Substitutions in an antibody Fv against a bacterial thioesterase

The target is a bacterial thioesterase: MFRVTIAVRADDLDPNGHVRGPAYLAYADHARWVCVRAAGIDPADLAARRIGPVNLETTVRFHRELVPGSEVSVSCEFRYSEGKTSRVEQEFRTPDGTLVASVSSVSGLLDLDRRRLLPGPGAYWQELAARPELLGLAPKTT

The starting Fv, with VH and VL each numbered sequentially: VH: QVQLVQSGAEVKKPGASVKVSCKASGYNFTTYMMHWVRQAPGQGLEWMGYIFPKSGTTKYNEKFKGKATMTSDTSASTAYMELSSLRSDDTAVYYCARPLGKSDHPFAYWGQGTTVTVSS VL: DIVMTQSPSTLSASVGDRVTITCKASQSIDDDLAWYQQKPGKAPKLLISDADKLVSGVPSRFSGSGSGTEFTLTISSLQPDDFATYFCQQLETISFTFGQGTKLEIK

The two are predicted to dock like this:
Amino acid sequence: MFRVTIAVRADDLDPNGHVRGPAYLAYADHARWVCVRAAGIDPADLAARRIGPVNLETTVRFHRELVPGSEVSVSCEFRYSEGKTSRVEQEFRTPDGTLVASVSSVSGLLDLDRRRLLPGPGAYWQELAARPELLGLAPKTT
Amino acid sequence: QVQLVQSGAEVKKPGASVKVSCKASGYNFTTYMMHWVRQAPGQGLEWMGYIFPKSGTTKYNEKFKGKATMTSDTSASTAYMELSSLRSDDTAVYYCARPLGKSDHPFAYWGQGTTVTVSS
Amino acid sequence: DIVMTQSPSTLSASVGDRVTITCKASQSIDDDLAWYQQKPGKAPKLLISDADKLVSGVPSRFSGSGSGTEFTLTISSLQPDDFATYFCQQLETISFTFGQGTKLEIK
């Protein structure tokens, strides 16, 4: 499971010293992007194919507070459907393994010319990735 | 000007295999996926799967997993579909088809079809 | 898989008639539907994309409509060349299911 370590900054806290809800969304988005980049997909590859990922729905569940100066490890677990959507499940954990938050997202791949979602988005990610296993897909064979 | 030319008709015995070719011309072969479609005698159309020729990435209709294998040779601008362990109910016309656009799914261009007959 | 059901299975009509063929999806496919014409011994020919977009080179007597679960292909005035089998196809999900076909026969 791919993980991204994020340092919690003072700017991300509410007056109670807890990480603000919007910050969890930003951390989740950053982690997804880092994972996509680690799989070998960059924006130019998407542009050349005339496709773009879009986020359709995000749900955040808060379990425990994060304090200033903490680090959080964010996982990315990708799941695909035969329809037009895929899901990403992300867990936010402190270094001792405590679950502090989870984020569930629904996304799609947009055909930029037709302005509609593509069915079977996993195959497009598989086609583009150098390391598709980081996106929960079958490793490439040579 | 897009053209898909398939290999000729095949007659096979049960248990054999067959490899159908689809040679593409008039476009950049590596930038469009290639679909395969089956039509049994007097029957409708069935989508079998597709291949992205550049990477060799495939997606199969579950019905044809283990039966069909799709490959491509980008240097020859040719897609292939192989059927294994042929049975009489594999008798059909097999088409290759290219979508209208790079990520567009309507099948705008079709090969002429390859008749595969499986008989003892 | 999304099941595509066409009706009628066979349609008898005369040159000059207006005919309508319907296609019903087992779940919503928005407007991700294509229509094809197939003559005996020939590959299918794409007529309509995105439920209602006439493909270049297809005669204007062909039209498509619908969204969600119900779709129609209309031929406003049948020509001799139009006697063929017609298939709809959903493009919303893998496995890109086709309807069973509607055979349009001369009356």

Every structure and binding effect here is computed rather than measured.

The first mutant takes VH histidine 105 to arginine, in CDR-H3. The bottom line is far poorer predicted binding. In the parent, VH His105 rests against the target's Pro119 and hydrogen bonds to its Tyr124. The mutant cannot be placed reliably on the target, so we can only infer that a long, charged arginine fails to reproduce the compact ring's fit. Histidine stays.

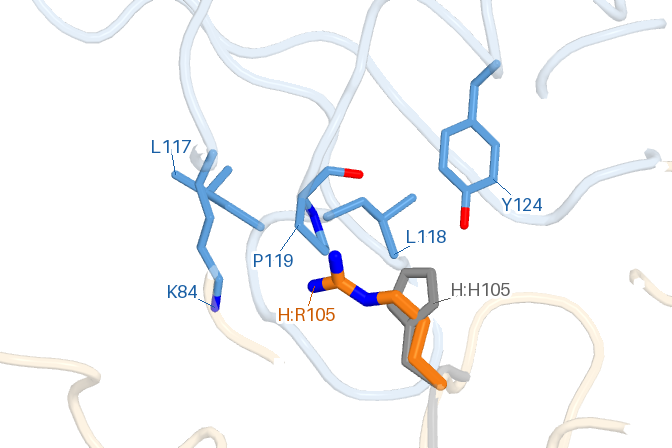
VH histidine 105 (gray) to arginine (orange), laid onto the parent's pose, with target residues including Pro119 and Tyr124 in blue. Dashes in these pictures mark polar contacts in a single prediction; the text counts only contacts that most of the models share.

Once VL aspartate 32 to glycine is introduced in CDR-L1, the predicted interaction weakens sharply. The aspartate forms salt bridges with the target's Lys84 and Arg116. The mutant's pose is uncertain, but glycine has no side chain to offer these basic residues and may also loosen the loop. The substitution is dropped.

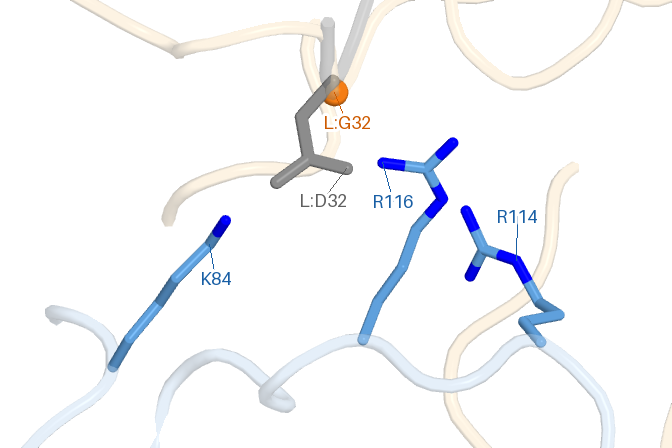
VL aspartate 32 to glycine, with target Lys84, Arg114 and Arg116.

Between the parent and a mutant taking VH aspartate 104 to glutamate, in CDR-H3, the better predicted binder is the parent, by far. VH Asp104 lies against the target's Arg114 and pairs with its charge, whereas the mutant gives no dependable pose. Since the charge is conserved, the extra methylene is the likely problem. Aspartate is retained.

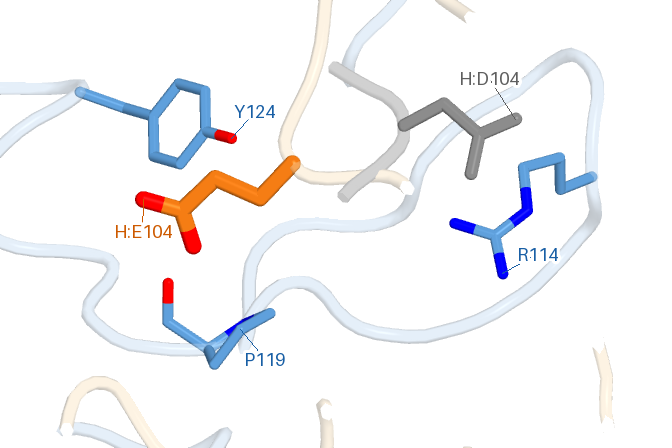
VH aspartate 104 to glutamate, laid onto the parent's pose, with target Arg114, Pro119 and Tyr124.

Modeling suggests that changing VL isoleucine 94 to leucine, in CDR-L3, costs a great deal of affinity. The isoleucine touches the target's Glu82 and Gly120, and its backbone hydrogen bonds to the backbone of that glutamate. Moving the side-chain branch outward may disturb this pairing, although the mutant's placement is too uncertain to tell. The parent stands.

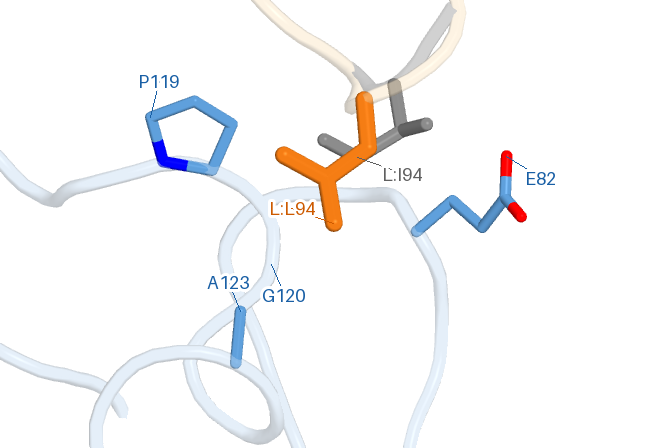
VL isoleucine 94 to leucine, with target Glu82, Pro119, Gly120 and Ala123.

For predicted binding, VH serine 55 to methionine, in CDR-H2, is very harmful. The serine sits against the target's Glu127 and hydrogen bonds to it. Methionine lacks the hydroxyl and needs more room, either of which could explain why no convincing complex emerges. Serine remains.

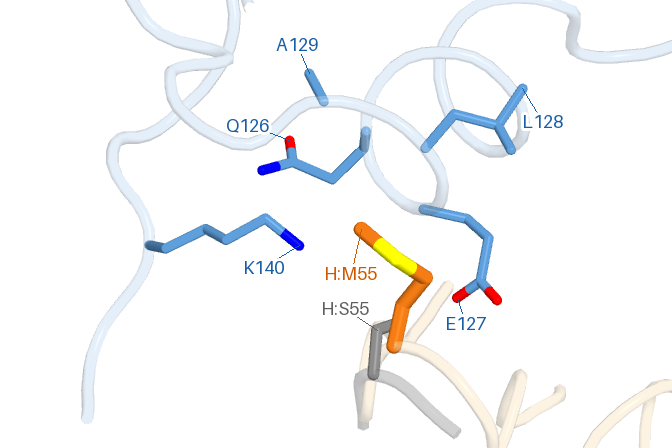
VH serine 55 to methionine, laid onto the parent's pose, with target residues including Gln126, Glu127 and Lys140.

At the same position, the verdict on VH serine 55 to tyrosine is far poorer predicted binding. Again there is no trustworthy pose, and the parent is kept. Tyrosine has a hydroxyl, but holds it at the end of a bulky ring. Together, the mutants suggest that the contact with target Glu127 calls for a small donor close to the backbone.

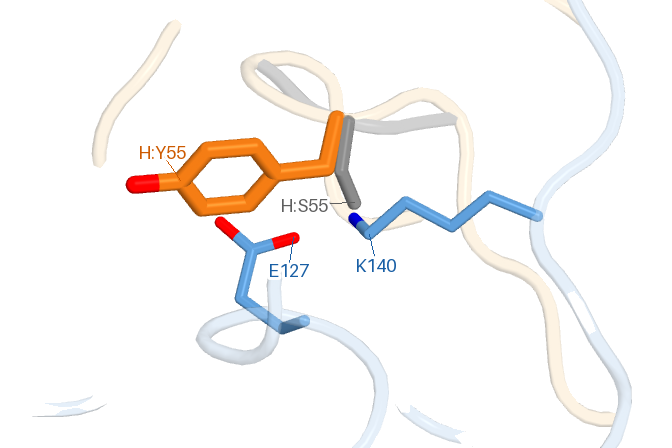
VH serine 55 to tyrosine, laid onto the parent's pose, with target Glu127 and Lys140.

Once VH threonine 57 to valine is made in CDR-H2, the modeled interaction strengthens. Threonine touches the target's Gln126, and valine extends that contact to its Glu127. A methyl in place of a hydroxyl plausibly suits the aliphatic parts of these helix residues. Elsewhere, VL Thr93 gains hydrogen bonds to the target backbone at Glu82 and Gly83, so the Fv may also sit a little differently. This mutant becomes the parent.

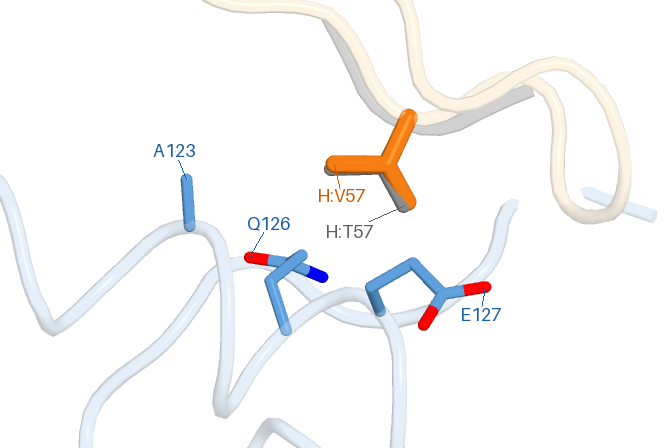
VH threonine 57 to valine, with target Ala123, Gln126 and Glu127.

Of this parent and a mutant taking VH serine 103 to asparagine, in CDR-H3, the better predicted binder is the mutant. In the current parent, the serine contacts only the target's Leu118. Asparagine keeps that contact, leans on target Tyr124 and hydrogen bonds to the backbone of target Arg49. Its amide seems to span a gap that serine cannot, and it is carried forward.

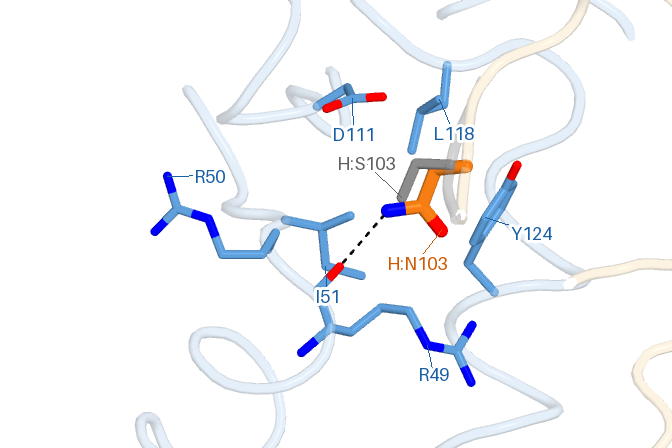
VH serine 103 to asparagine, with target residues including Arg49, Leu118 and Tyr124.

Modeling suggests that with VH proline 106 to leucine, also in CDR-H3, the Fv gains affinity. Both side chains merely graze the target's Arg114, so direct contact does not explain the gain. Nearby, VH Asn103 adds packing against target Ile51 and a hydrogen bond from its own backbone to target Tyr124, while VH Asp104 loses its salt bridge to target Arg114. Removing proline's backbone constraint may let the loop settle more favorably overall. The leucine joins the parent.

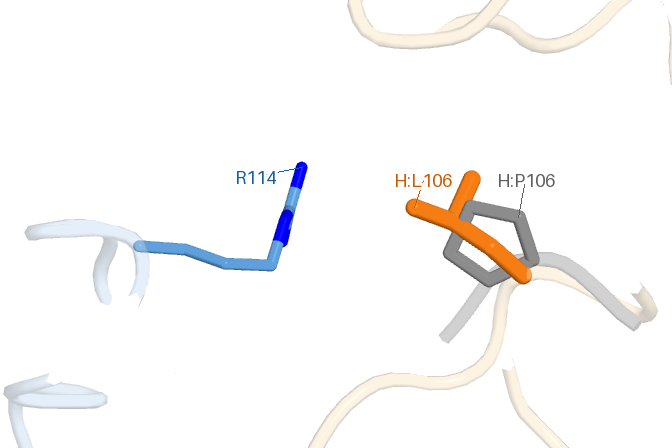
VH proline 106 to leucine, with target Arg114.

For predicted binding, VL aspartate 31 to threonine, in CDR-L1, is of little consequence. A salt bridge to the target's Arg116 becomes a hydrogen bond. That may suffice because VL Asp32 and VL Asp50 already supply negative charge to the same arginine. The parent keeps its aspartate.

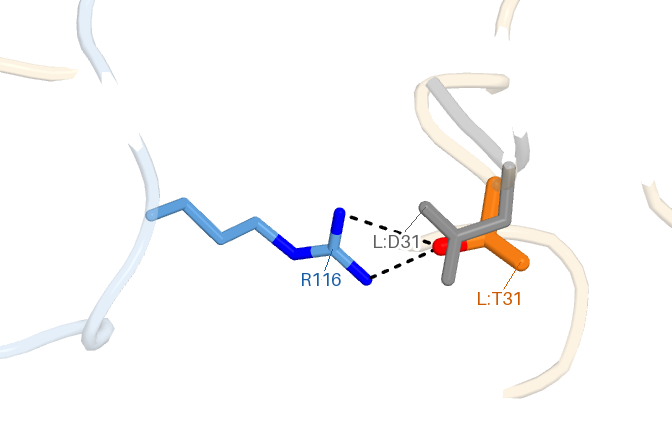
VL aspartate 31 to threonine, with target Arg116.

The upshot of VH phenylalanine 52 to isoleucine, in CDR-H2, is poorer predicted binding. The ring spans the target's Arg49, Ala123, Tyr124 and Glu127, while isoleucine reaches only the last of these. VH Ser55 also loses its hydrogen bond to that glutamate, and VH Asn103 its packing against target Ile51 and Tyr124. New contacts, from the VH Lys102 backbone to target Arg49 and from VH Asn103 to target Asp111, apparently do not compensate. The broad ring probably helps seat its neighbors, and it stays.

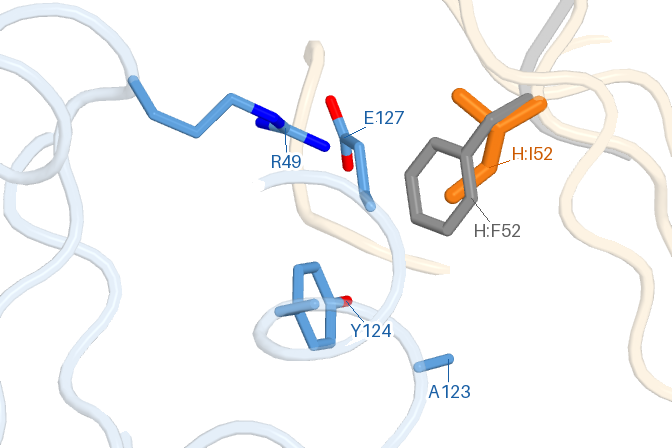
VH phenylalanine 52 to isoleucine, with target Arg49, Ala123, Tyr124 and Glu127.

Once VL threonine 93 to serine is introduced in CDR-L3, the predicted interaction persists much as before. Threonine hydrogen bonds to the target backbone at Glu82 and Gly83, and serine keeps only the former bond. The methyl group and the lost bond appear dispensable, and the parent is unchanged.

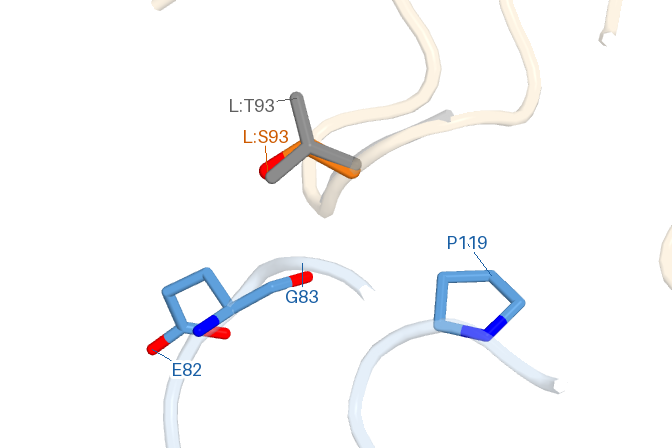
VL threonine 93 to serine, with target Glu82, Gly83 and Pro119.

Between the parent and a mutant taking VL threonine 93 to glutamine, neither is clearly the better predicted binder. Glutamine gives up the hydrogen bonds altogether and only brushes the target's Glu82, Gly83 and Pro119. So even the bond that serine preserves probably adds little net benefit, as is common when water can take its place. Threonine is retained.

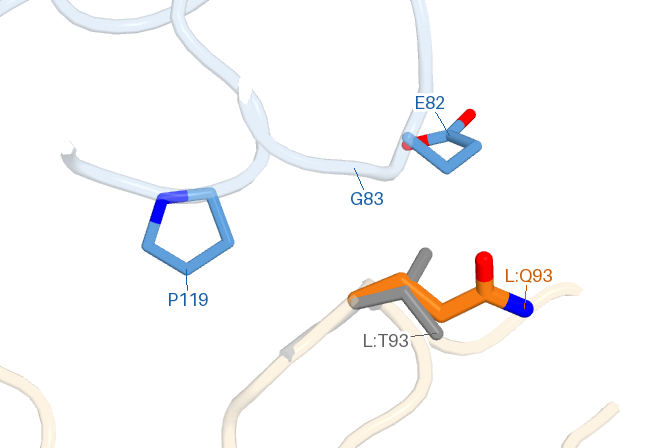
VL threonine 93 to glutamine, with target Glu82, Gly83 and Pro119.

Modeling suggests that on changing VL glutamate 92 to isoleucine, in CDR-L3, the Fv roughly retains its affinity. The salt bridge to the target's Lys84 disappears, but isoleucine still lies against the lysine. Packing may be enough here, given that VL Asp32 also pairs with that charge. The substitution is not carried forward.

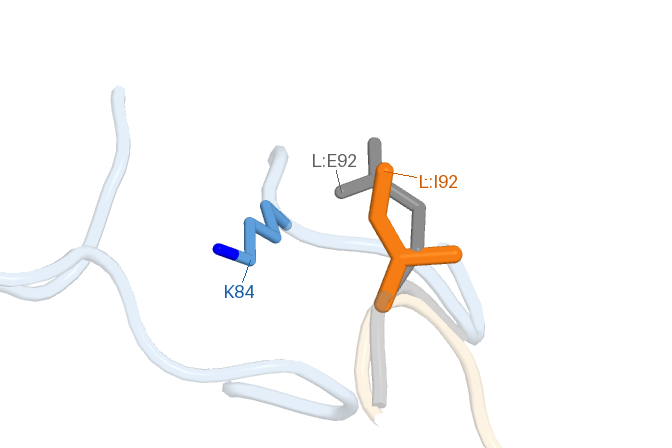
VL glutamate 92 to isoleucine, with target Lys84.

For predicted binding, VL valine 55 to glutamate, in CDR-L2, makes no real difference. Neither residue is in sustained contact with the target, so the added charge presumably finds no partner. The parent keeps valine.

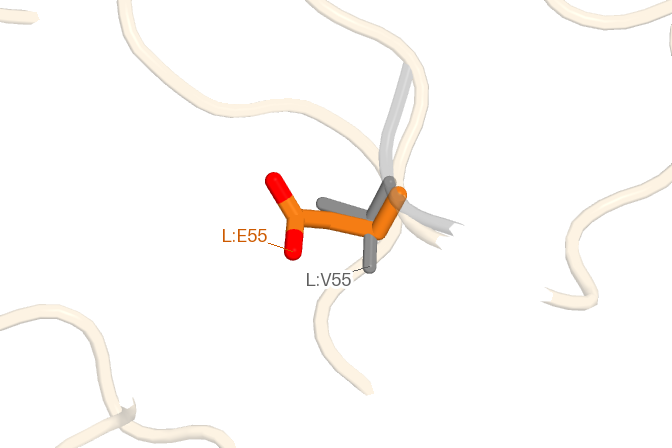
VL valine 55 to glutamate, with no target residue close enough to be drawn.

The bottom line on VH tyrosine 50 to phenylalanine, in CDR-H2, is essentially unchanged predicted binding. Either ring rests on the target's Ala123, which suggests that the hydroxyl contributes little. Tyrosine stays.

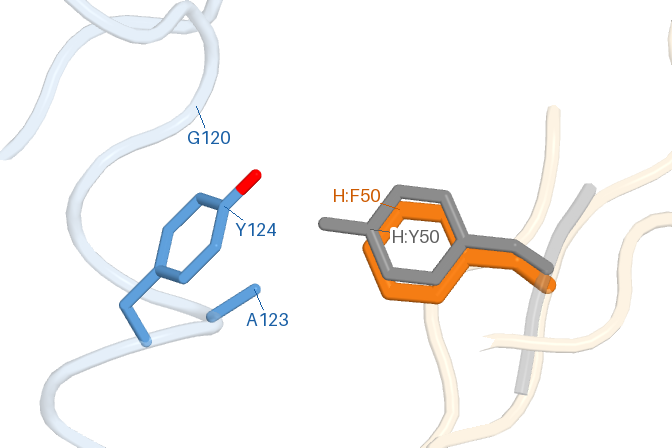
VH tyrosine 50 to phenylalanine, with target Gly120, Ala123 and Tyr124.

The best design overall carries three VH substitutions: threonine 57 to valine, serine 103 to asparagine and proline 106 to leucine. It is predicted to bind far better than the starting Fv, and its interface is modeled with confidence.

Its sequence is: VH: QVQLVQSGAEVKKPGASVKVSCKASGYNFTTYMMHWVRQAPGQGLEWMGYIFPKSGVTKYNEKFKGKATMTSDTSASTAYMELSSLRSDDTAVYYCARPLGKNDHLFAYWGQGTTVTVSS VL: DIVMTQSPSTLSASVGDRVTITCKASQSIDDDLAWYQQKPGKAPKLLISDADKLVSGVPSRFSGSGSGTEFTLTISSLQPDDFATYFCQQLETISFTFGQGTKLEIK

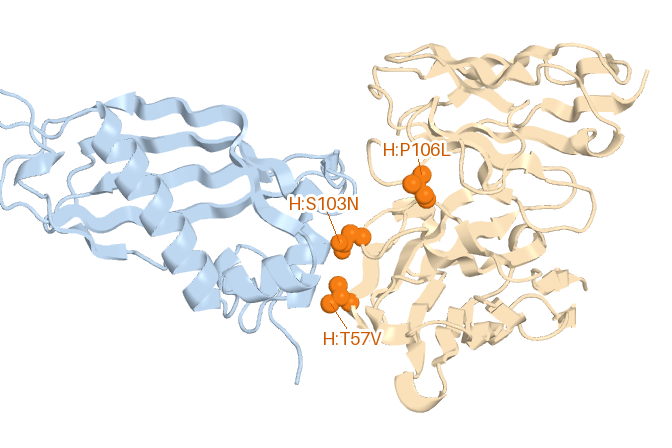
The final complex, with the target in pale blue, the Fv in pale orange and the side chains that differ from the start as orange spheres.

Against the target helix running from Ala123 to Glu127, the predictions favor an aromatic ring at VH 52, a small hydrogen bond donor at VH 55 and a compact nonpolar residue at VH 57, with either tyrosine or phenylalanine at VH 50. In CDR-H3 they favor asparagine at VH 103 to reach the target backbone, the shorter acid at VH 104, histidine at VH 105 and leucine over proline at VH 106. They also favor VL Asp32 facing the target's Lys84 and Arg116, and the beta-branched VL Ile94 beside its Glu82. VH Lys59 and VL Asp50 add salt bridges and VL Phe96 adds packing, but their importance is untested.

Some polar contacts appear optional, since VL 31, 92 and 93 each give up a salt bridge or hydrogen bond at little predicted cost when changed singly. What the predictions advise against is bulk at VH 55, longer side chains at VH 104 or 105, shifting the branch at VL 94, and losing the ring at VH 52 or the carboxylate at VL 32.